Redesigning a minibinder for a CoA-binding protein

The target is a CoA-binding protein from a Gemmatimonadota bacterium.

Target sequence: MGEVHHIAVVGLSRNLEKPARRVPSYLAAKGYDVIPVNPNAERLLGRVSSPNLESVKGTIDLVLIFRPDADAGSLIEQAVHHPEKPAIWLQTGIRSVPEVDAARAEGRTVVQDLCIFRVHRALMD

Starting binder sequence: DEVEELLEEAERELPGFFRVFRREFRFFIRKAARFAGRNPGVLIFIRQAFRDRIRRKARREGFSRRQFRRVAEIGLRLFRRIRRRARARRAAAQ

Folding the sequences together gives this model.
Amino acid sequence: MGEVHHIAVVGLSRNLEKPARRVPSYLAAKGYDVIPVNPNAERLLGRVSSPNLESVKGTIDLVLIFRPDADAGSLIEQAVHHPEKPAIWLQTGIRSVPEVDAARAEGRTVVQDLCIFRVHRALMD
Amino acid sequence: DEVEELLEEAERELPGFFRVFRREFRFFIRKAARFAGRNPGVLIFIRQAFRDRIRRKARREGFSRRQFRRVAEIGLRLFRRIRRRARARRAAAQ
Repeated sequence: MGEVHHIAVVGLSRNLEKPARRVPSYLAAKGYDVIPVNPNAERLLGRVSSPNLESVKGTIDLVLIFRPDADAGSLIEQAVHHPEKPAIWLQTGIRSVPEVDAARAEGRTVVQDLCIFRVHRALMD
Repeated sequence: DEVEELLEEAERELPGFFRVFRREFRFFIRKAARFAGRNPGVLIFIRQAFRDRIRRKARREGFSRRQFRRVAEIGLRLFRRIRRRARARRAAAQ
């Protein structure tokens, strides 16, 4: 398990008031390579947005998911089968217990229902 | 207390160096214990942050790469132990 640097953010928002925008903005400001994945936006955080996870090119260390529970299971499965074998992080309020259990059984690192900003800040302060 | 047990374990592994890194071990062991119960995956960030902090301090204090690696490896073992204990406690509570 290597260091996390390249973070694909699924559901990165255009809306400056939402956690789905504020949290990735924080990560980018801390020097992470934030890769936006949102089919409904052309550009986010000064980057071209990918329409889906499978179209992201290059290294992905972590997939950060801001999509609702209904979408989370499919996204977890996409990340599990992704060639880069990234860790998977479901933000606050997002759970997908069967798919999380399955991903962990495949040896994948999975976090659910936790804010990566709160964790990262706690570690840096 | 579990944190103090783990610190004593680290000190037994590295008696010559532990005083220099005791504060860092305590800080990260406490964070690992806080987060690992519900989300052991958080250890990916804790491990990374710990290694970065230890590396910077080792460089400031004049420790070799080998000394840094030894300290880092002990920390990684302690984080794995915290994860295992947290998992066992959850299983017992079920």

Every structure here, and every verdict on whether binding improves, weakens or holds, is computed rather than measured.

What happens if the starting binder, our template, receives Gln48Glu+Arg53Phe? Both positions lie in helix 3. Gln48 touches target Glu3 and Val4 and hydrogen-bonds to the Val4 backbone, while Arg53 bonds to the backbone of target Leu123. The predicted effect is strongly negative, and no reliable complex emerges. Glutamate may repel Glu3, and phenylalanine's side chain cannot donate a hydrogen bond, so either could be responsible.

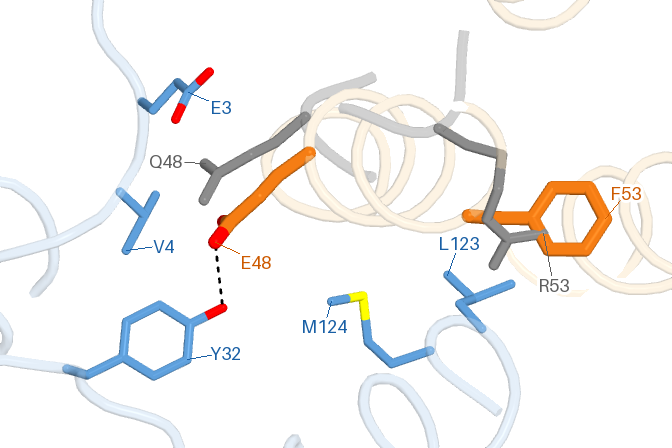
Gln48Glu+Arg53Phe near target Glu3, Val4 and Leu123, with old side chains gray, new ones orange and target residues blue. Each close-up shows one of several predicted models, with close polar atoms joined by dashes; the text counts only contacts that most of the models share.

How does Phe35Val+Ile46Gln fare? Phe35, in helix 2, rests against target Val119, and Ile46, in helix 3, against target Leu123. Here the prediction is sharply negative. Gln46 still meets Leu123, but Val35 makes no lasting contact, and binder Phe28 and Lys31 lose their packing against Leu123. Shortening one hydrophobic side chain and making another polar probably leaves this greasy target helix poorly covered.

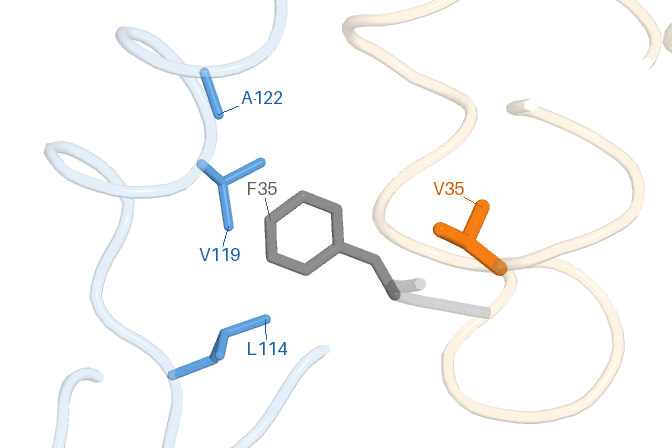
Phe35Val beside target Leu114, Val119 and Ala122.

What about Phe28Ile+Ile44Ala+Phe45Tyr+Asp52His? Phe28 touches target Leu123, Ile44 touches target Met1 and Val4, and Asp52 sits near the similarly charged target Glu3. Phe45 occupies a pocket formed by target Val4, Tyr32, Leu62, Trp89, Ile116 and His120. The predicted effect is large and negative, with the binder's placement left uncertain. Burying a hydroxyl in that mostly nonpolar pocket could be costly, though the trial cannot separate the changes.

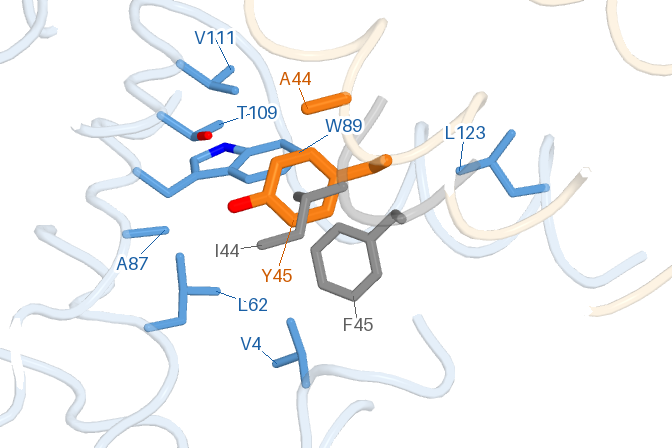
Phe45Tyr+Ile44Ala among target Val4, Leu62, Trp89 and Thr109.

What should we expect from Phe27Met+Phe45Tyr? Phe27 lies against target Leu123, and Phe45 fills the pocket at target Trp89. Again the prediction is strongly negative, without a dependable bound structure. Tyrosine is common to this trial and the previous one, which adds to suspicion of its hydroxyl, although the methionine may also matter.

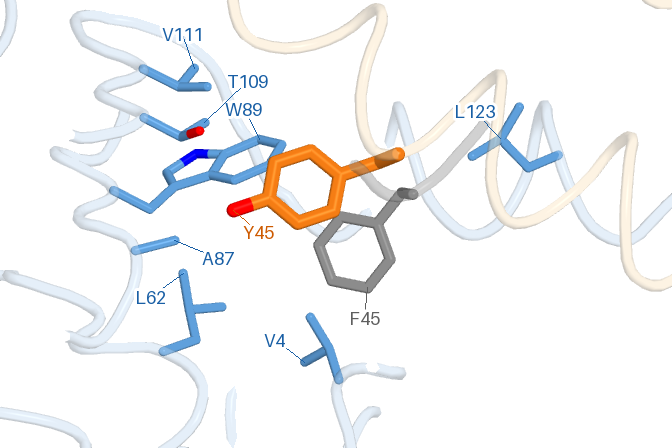
Phe45Tyr with target Val4, Leu62 and Trp89.

Does Phe68Ala+Ala72Ile make a difference? Both residues belong to helix 4, and neither has a consistent target contact. The predicted effect is positive, and this design becomes the template. The new side chains also stay off the target, while binder Arg55 gains a salt bridge to target Glu3 and binder Phe28 eases away from target Leu123. Repacking within the binder may adjust its binding face, but the contacts give no direct explanation.

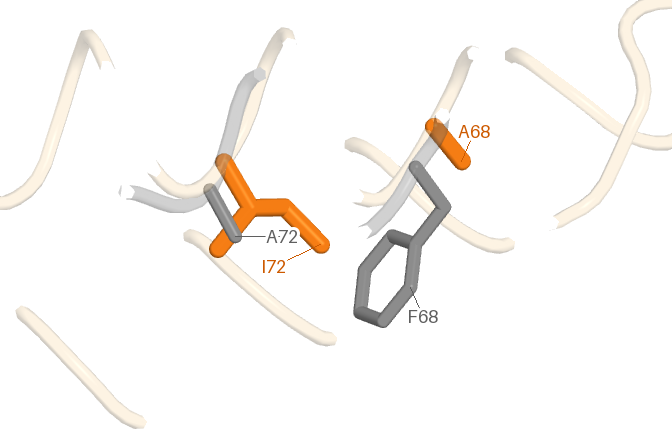
Phe68Ala+Ala72Ile, with no target residue near enough to draw.

Where does Phe28Trp+Gln48Arg take us? Phe28 now only grazes target Leu123, while Gln48 touches target Glu3 and bonds to the backbone of target Val4. The computed effect is strongly negative, and the binder cannot be placed with confidence. With both glutamate and arginine appearing in setbacks at position 48, glutamine's size and hydrogen bonding may matter more than charge, though neither replacement comes alone.

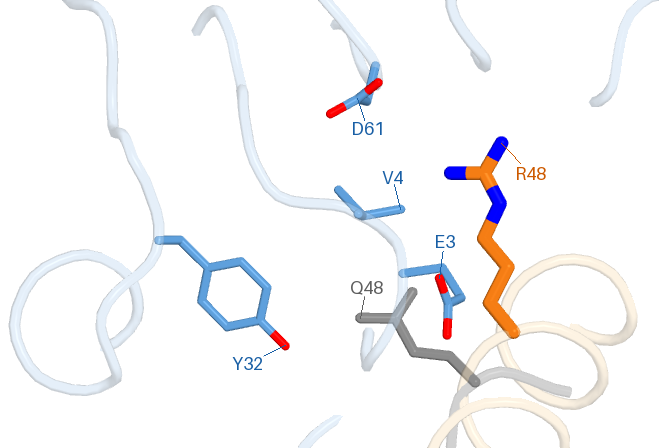
Gln48Arg near target Glu3, Val4, Tyr32 and Asp61.

How does the target respond to Phe45His+Ala49Arg? Binder Phe45 sits in the pocket, and Ala49, a helical turn along, touches target Leu123 and Met124. A large negative effect is predicted, with no trustworthy arrangement of the chains. Both changes bring polar groups to largely hydrophobic surfaces, where shedding water probably costs more than it returns.

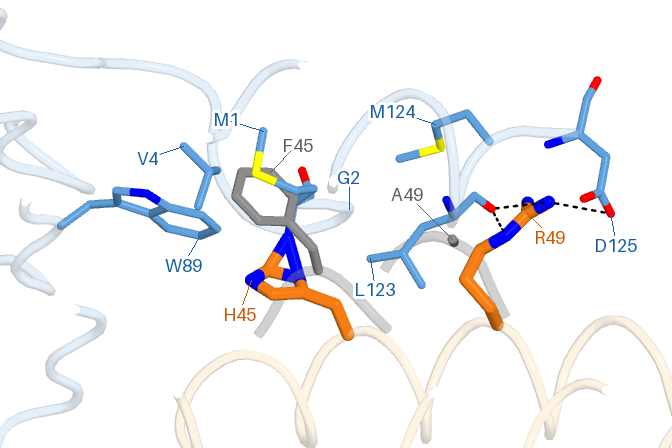
Phe45His+Ala49Arg with target Val4, Trp89, Leu123 and Met124.

What comes of Phe35Val+Ile44Leu+Ala49Tyr+Asp52Arg? Phe35 covers target Leu114 and Val119, Ile44 meets target Met1 and Val4, Ala49 meets target Leu123 and Met124, and Asp52 neighbors target Glu3. The predicted effect is negative. Tyr49 hydrogen-bonds to target Tyr32 and His120, and Leu44 touches target Val4 and Thr109, but Val35 and Arg52 find no steady partner. Binder Asn39 also loses its bond to the backbone of target Gln112. The losses plausibly outweigh the new bonds.

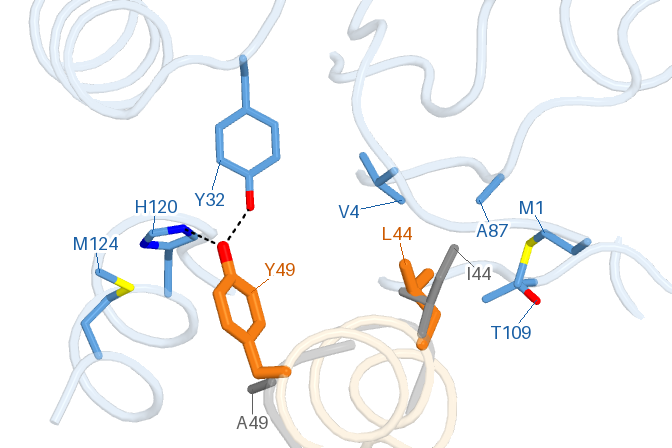
Ala49Tyr+Ile44Leu near target Val4, Tyr32, Thr109 and His120.

What does Lys31Gln do on its own? This helix 2 lysine leans on target Leu123. The prediction is positive, and the change joins the template. Gln31 keeps that contact, and binder Arg38 gains a backbone hydrogen bond with target Arg104. A neutral amide may sit more comfortably than a charge beside leucine.

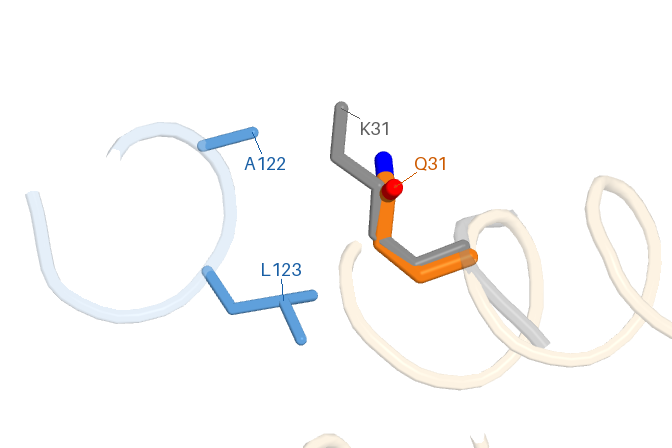
Lys31Gln beside target Ala122 and Leu123.

How about Pro40Ile+Val42Leu, at the start of helix 3? Pro40 brushes target Arg104, and Val42 rests on target Val111. The predicted effect is heavily negative. Ile40 has no stable contact, and although Leu42 reaches target Trp89, Val111 and Leu114, binder Phe35 loses its hold on target Leu114 and Val119. Leucine may crowd that ring out, or removing proline may disturb the turn into the helix.

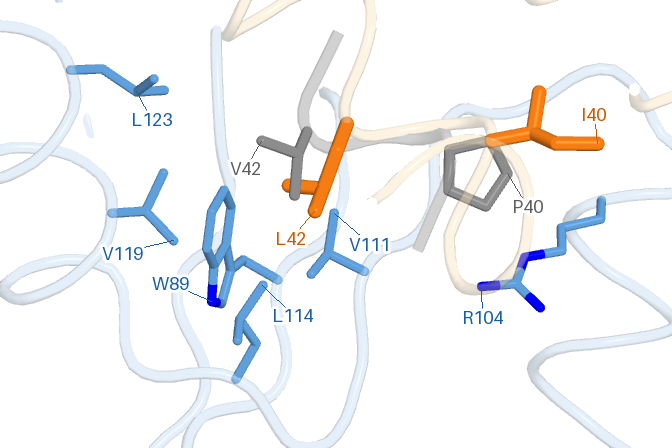
Val42Leu+Pro40Ile with target Trp89, Arg104, Val111 and Leu114.

What follows from Phe27Met+Phe35Trp+Ile44Arg+Phe45Leu? Phe27 skims target Ala122 and Leu123, Phe35 covers target Leu114 and Val119, Ile44 touches target Val4, and Phe45 fills the pocket. The computed outcome is strongly negative. Met27 meets Leu123, Trp35 keeps the old partners, Arg44 shifts to target Met1 and Thr109, and Leu45 touches less of the pocket. Binder Arg34 now approaches target Arg118, so repulsion may contribute, but no single change can be blamed.

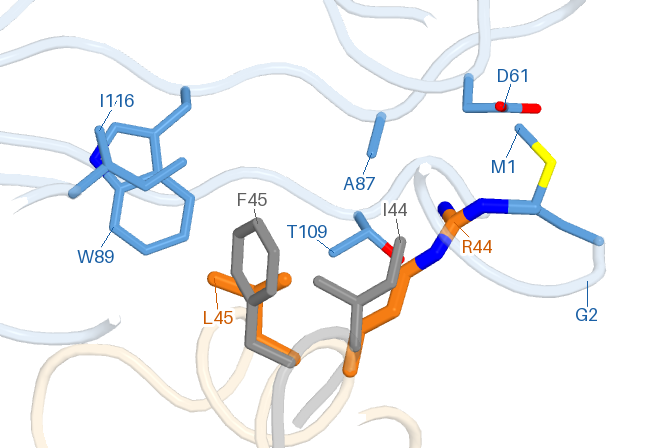
Phe45Leu+Ile44Arg among target Met1, Trp89, Thr109 and Ile116.

Which way does Phe35Trp+Gly41Glu go? Phe35 lies over target Leu114 and Val119, and Gly41 lightly contacts target Thr109, Val110 and Val111. The predicted effect is negative by a wide margin. Trp35 retains its partners and Glu41 forms a salt bridge with target Arg104, yet binder Asn39 slips off target Val111 and binder Ile44 off target Val4. Added bulk at either position may pry apart a close fit.

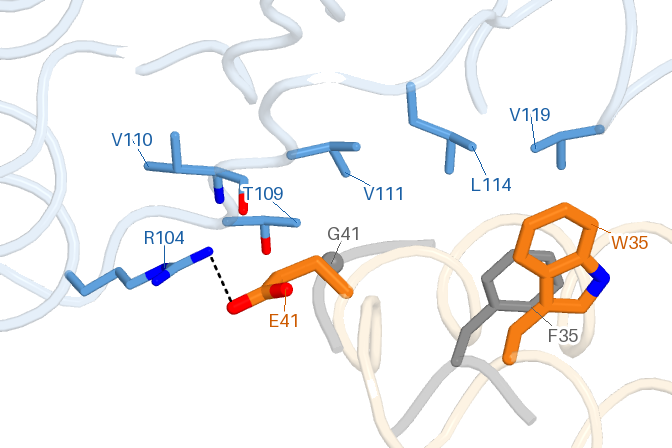
Gly41Glu+Phe35Trp near target Arg104, Thr109, Val110, Leu114 and Val119.

What would Asn39Ile+Gly41Val+Val42Ile+Ala49Gly do? The loop residue Asn39 touches target Val111 and Leu114 and bonds to the backbone of target Gln112. Gly41 and Val42 also face Val111, while Ala49 meets target Leu123 and Met124. The prediction is strongly negative, and no convincing complex forms. Isoleucine cannot replace asparagine's side-chain hydrogen bond, and valine may not fit where glycine does.

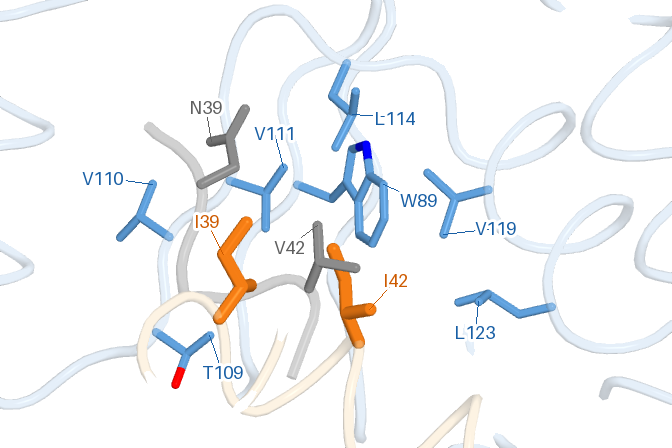
Val42Ile+Asn39Ile with target Trp89, Val111 and Leu114.

How does Leu7Gln+Phe45Leu compare with the template? Leu7, in helix 1, has no regular target contact, whereas Phe45 spans the pocket. The predicted effect is neutral, so the template stays. Leu45 keeps target Val4, Trp89 and Ile116 while giving up Tyr32, Leu62 and His120. The pocket apparently does not require an aromatic ring.

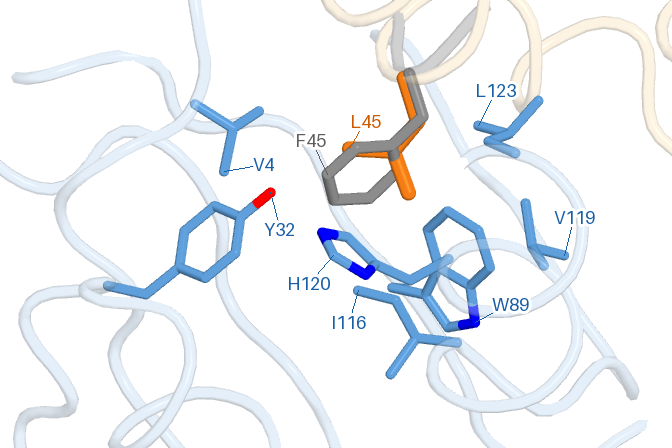
Phe45Leu among target Val4, Tyr32, Trp89, Ile116 and His120.

And Phe28Tyr alone? The binder's ring makes only glancing contact with target Leu123. Predicted binding is essentially unchanged, and the change is not kept. Tyr28 presses against Leu123 and bonds to its backbone, but binder Arg53 loses its own bond there. One hydrogen bond seems simply to replace another.

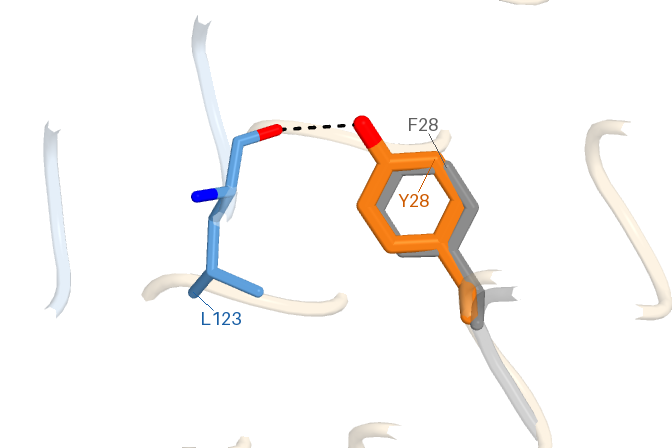
Phe28Tyr beside target Leu123.

What is the effect of Arg38Lys+Ala49Gly? In the loop, Arg38 forms a salt bridge with target Asp113, lies near positively charged target Arg95, and has a backbone hydrogen bond with target Arg104. Ala49 touches target Leu123 and Met124. The prediction is about level, leaving the template as it is. Lys38 retains only the backbone bond, and Gly49 scarcely reaches its neighbors. Losing an attraction and a repulsion together may roughly cancel.

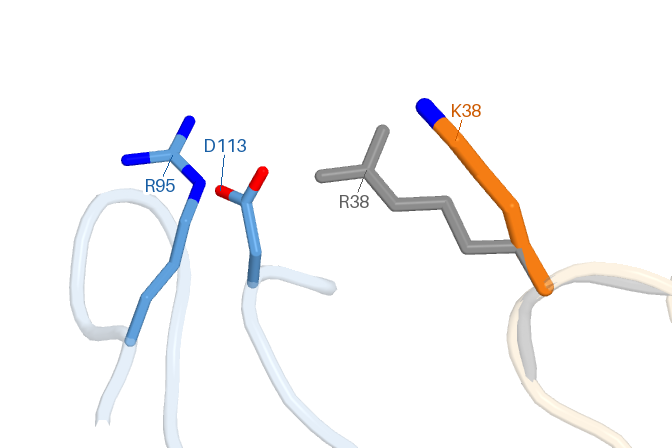
Arg38Lys with target Arg95 and Asp113.

What if the pairing is Phe45Leu+Ile82Val? Phe45 is the binder's pocket residue, and Ile82, in helix 4, has no persistent target contact. The predicted effect is positive, and both changes enter the template. Leu45 touches target Val4, Trp89 and Ile116, Val82 stays off the interface, and binder Phe28 settles back onto target Leu123. Because the same leucine is neutral alongside Leu7Gln, its companion change seems to matter, in a way the contacts do not explain.

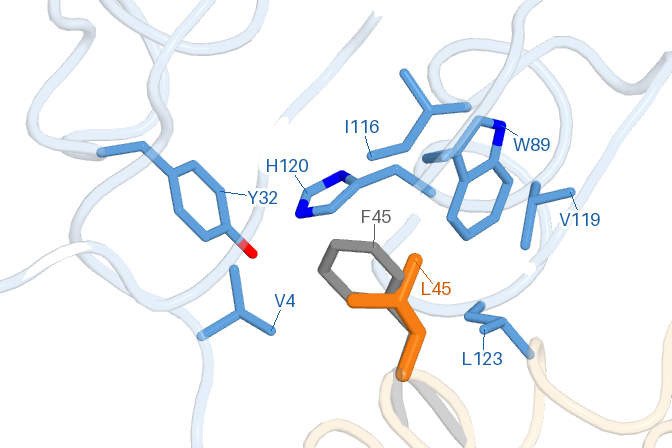
Phe45Leu with target Val4, Trp89, Ile116 and Leu123.

How will Val3Leu+Phe17Glu+Leu45Phe+Ile46Val turn out? Binder Val3 and Phe17 lack steady target contacts, Leu45 sits in the pocket, and Ile46 touches target Leu123. The computed effect is negative. Leu3 and Glu17 stay off the target, Phe45 regains target Tyr32 and Leu62, and Val46 keeps Leu123, but binder Arg53 loses its bond to the Leu123 backbone. That loss, or a disturbance within the binder, may outweigh any benefit of a fuller pocket.

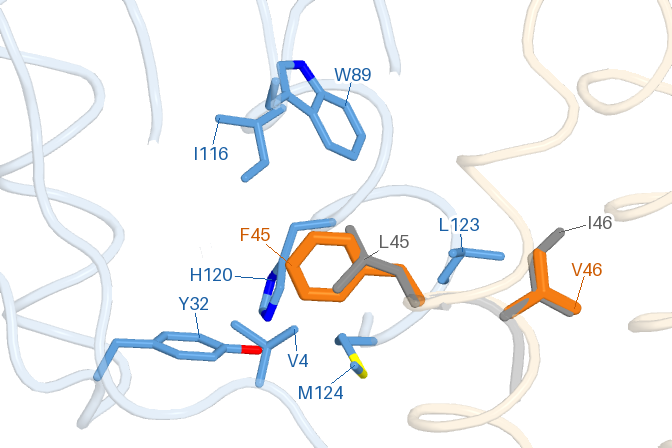
Leu45Phe+Ile46Val near target Val4, Tyr32, Trp89 and Leu123.

What do we get from Ala36Leu+Ala49Ile+Asp52Arg+Arg87Ala? Ala49 touches target Leu123 and Met124, Asp52 lies near target Glu3, and Ala36 and Arg87 have no sustained target contact. The predicted effect is positive, and all are carried forward. Ile49 meets the same partners, Arg52 just brushes Glu3, and Leu36 and Ala87 remain off the interface. Better hydrophobic coverage and relief of charge repulsion are plausible reasons, though no change is isolated.

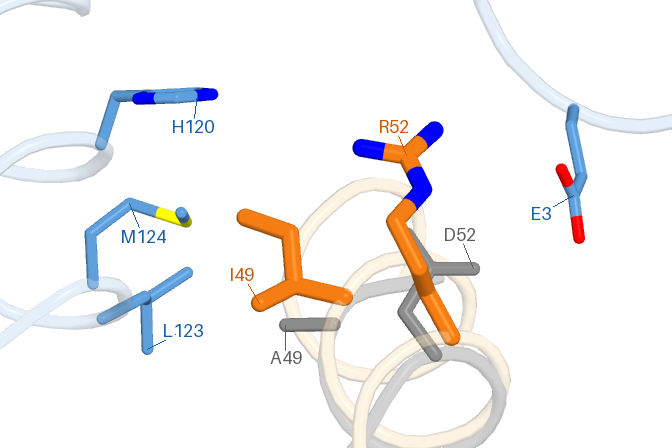
Ala49Ile+Asp52Arg with target Glu3, His120, Leu123 and Met124.

That design is the best overall, with a large positive predicted effect relative to the start. It carries Lys31Gln+Ala36Leu+Phe45Leu+Ala49Ile+Asp52Arg+Phe68Ala+Ala72Ile+Ile82Val+Arg87Ala.

Final binder sequence: DEVEELLEEAERELPGFFRVFRREFRFFIRQAARFLGRNPGVLILIRQIFRRRIRRKARREGFSRRQARRVIEIGLRLFRRVRRRAAARRAAAQ

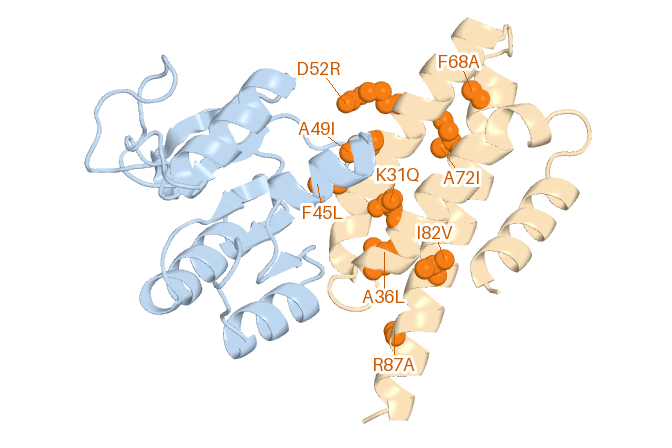
The final complex, with the target pale blue, the binder pale orange and side chains that differ from the start as orange spheres.

So what does this target want from a binder? The predictions favor a hydrophobic center: leucine or phenylalanine at binder position 45 against target Trp89 and Ile116, and binder Phe27, Phe35, Ile46 and Ile49 over the target helix bearing Val119, Leu123 and Met124, with a neutral Gln31 alongside. Binder Val42 and Ile44 extend this surface to target Val111 and Val4. Around it, the favored design keeps binder Asn39, Arg47, Gln48 and Arg53 hydrogen-bonded to the target backbone, and pairs binder Arg38 and Arg51 with target Asp113 and Glu3.

The predictions disfavor designs with polar groups at binder position 45, a charge at 48, valine or tryptophan at 35, or extra bulk at 41 and 42, although these lessons all come from combined changes. They also suggest that positions away from the target deserve attention, and that a new hydrogen bond or salt bridge is worth little if it displaces existing contacts.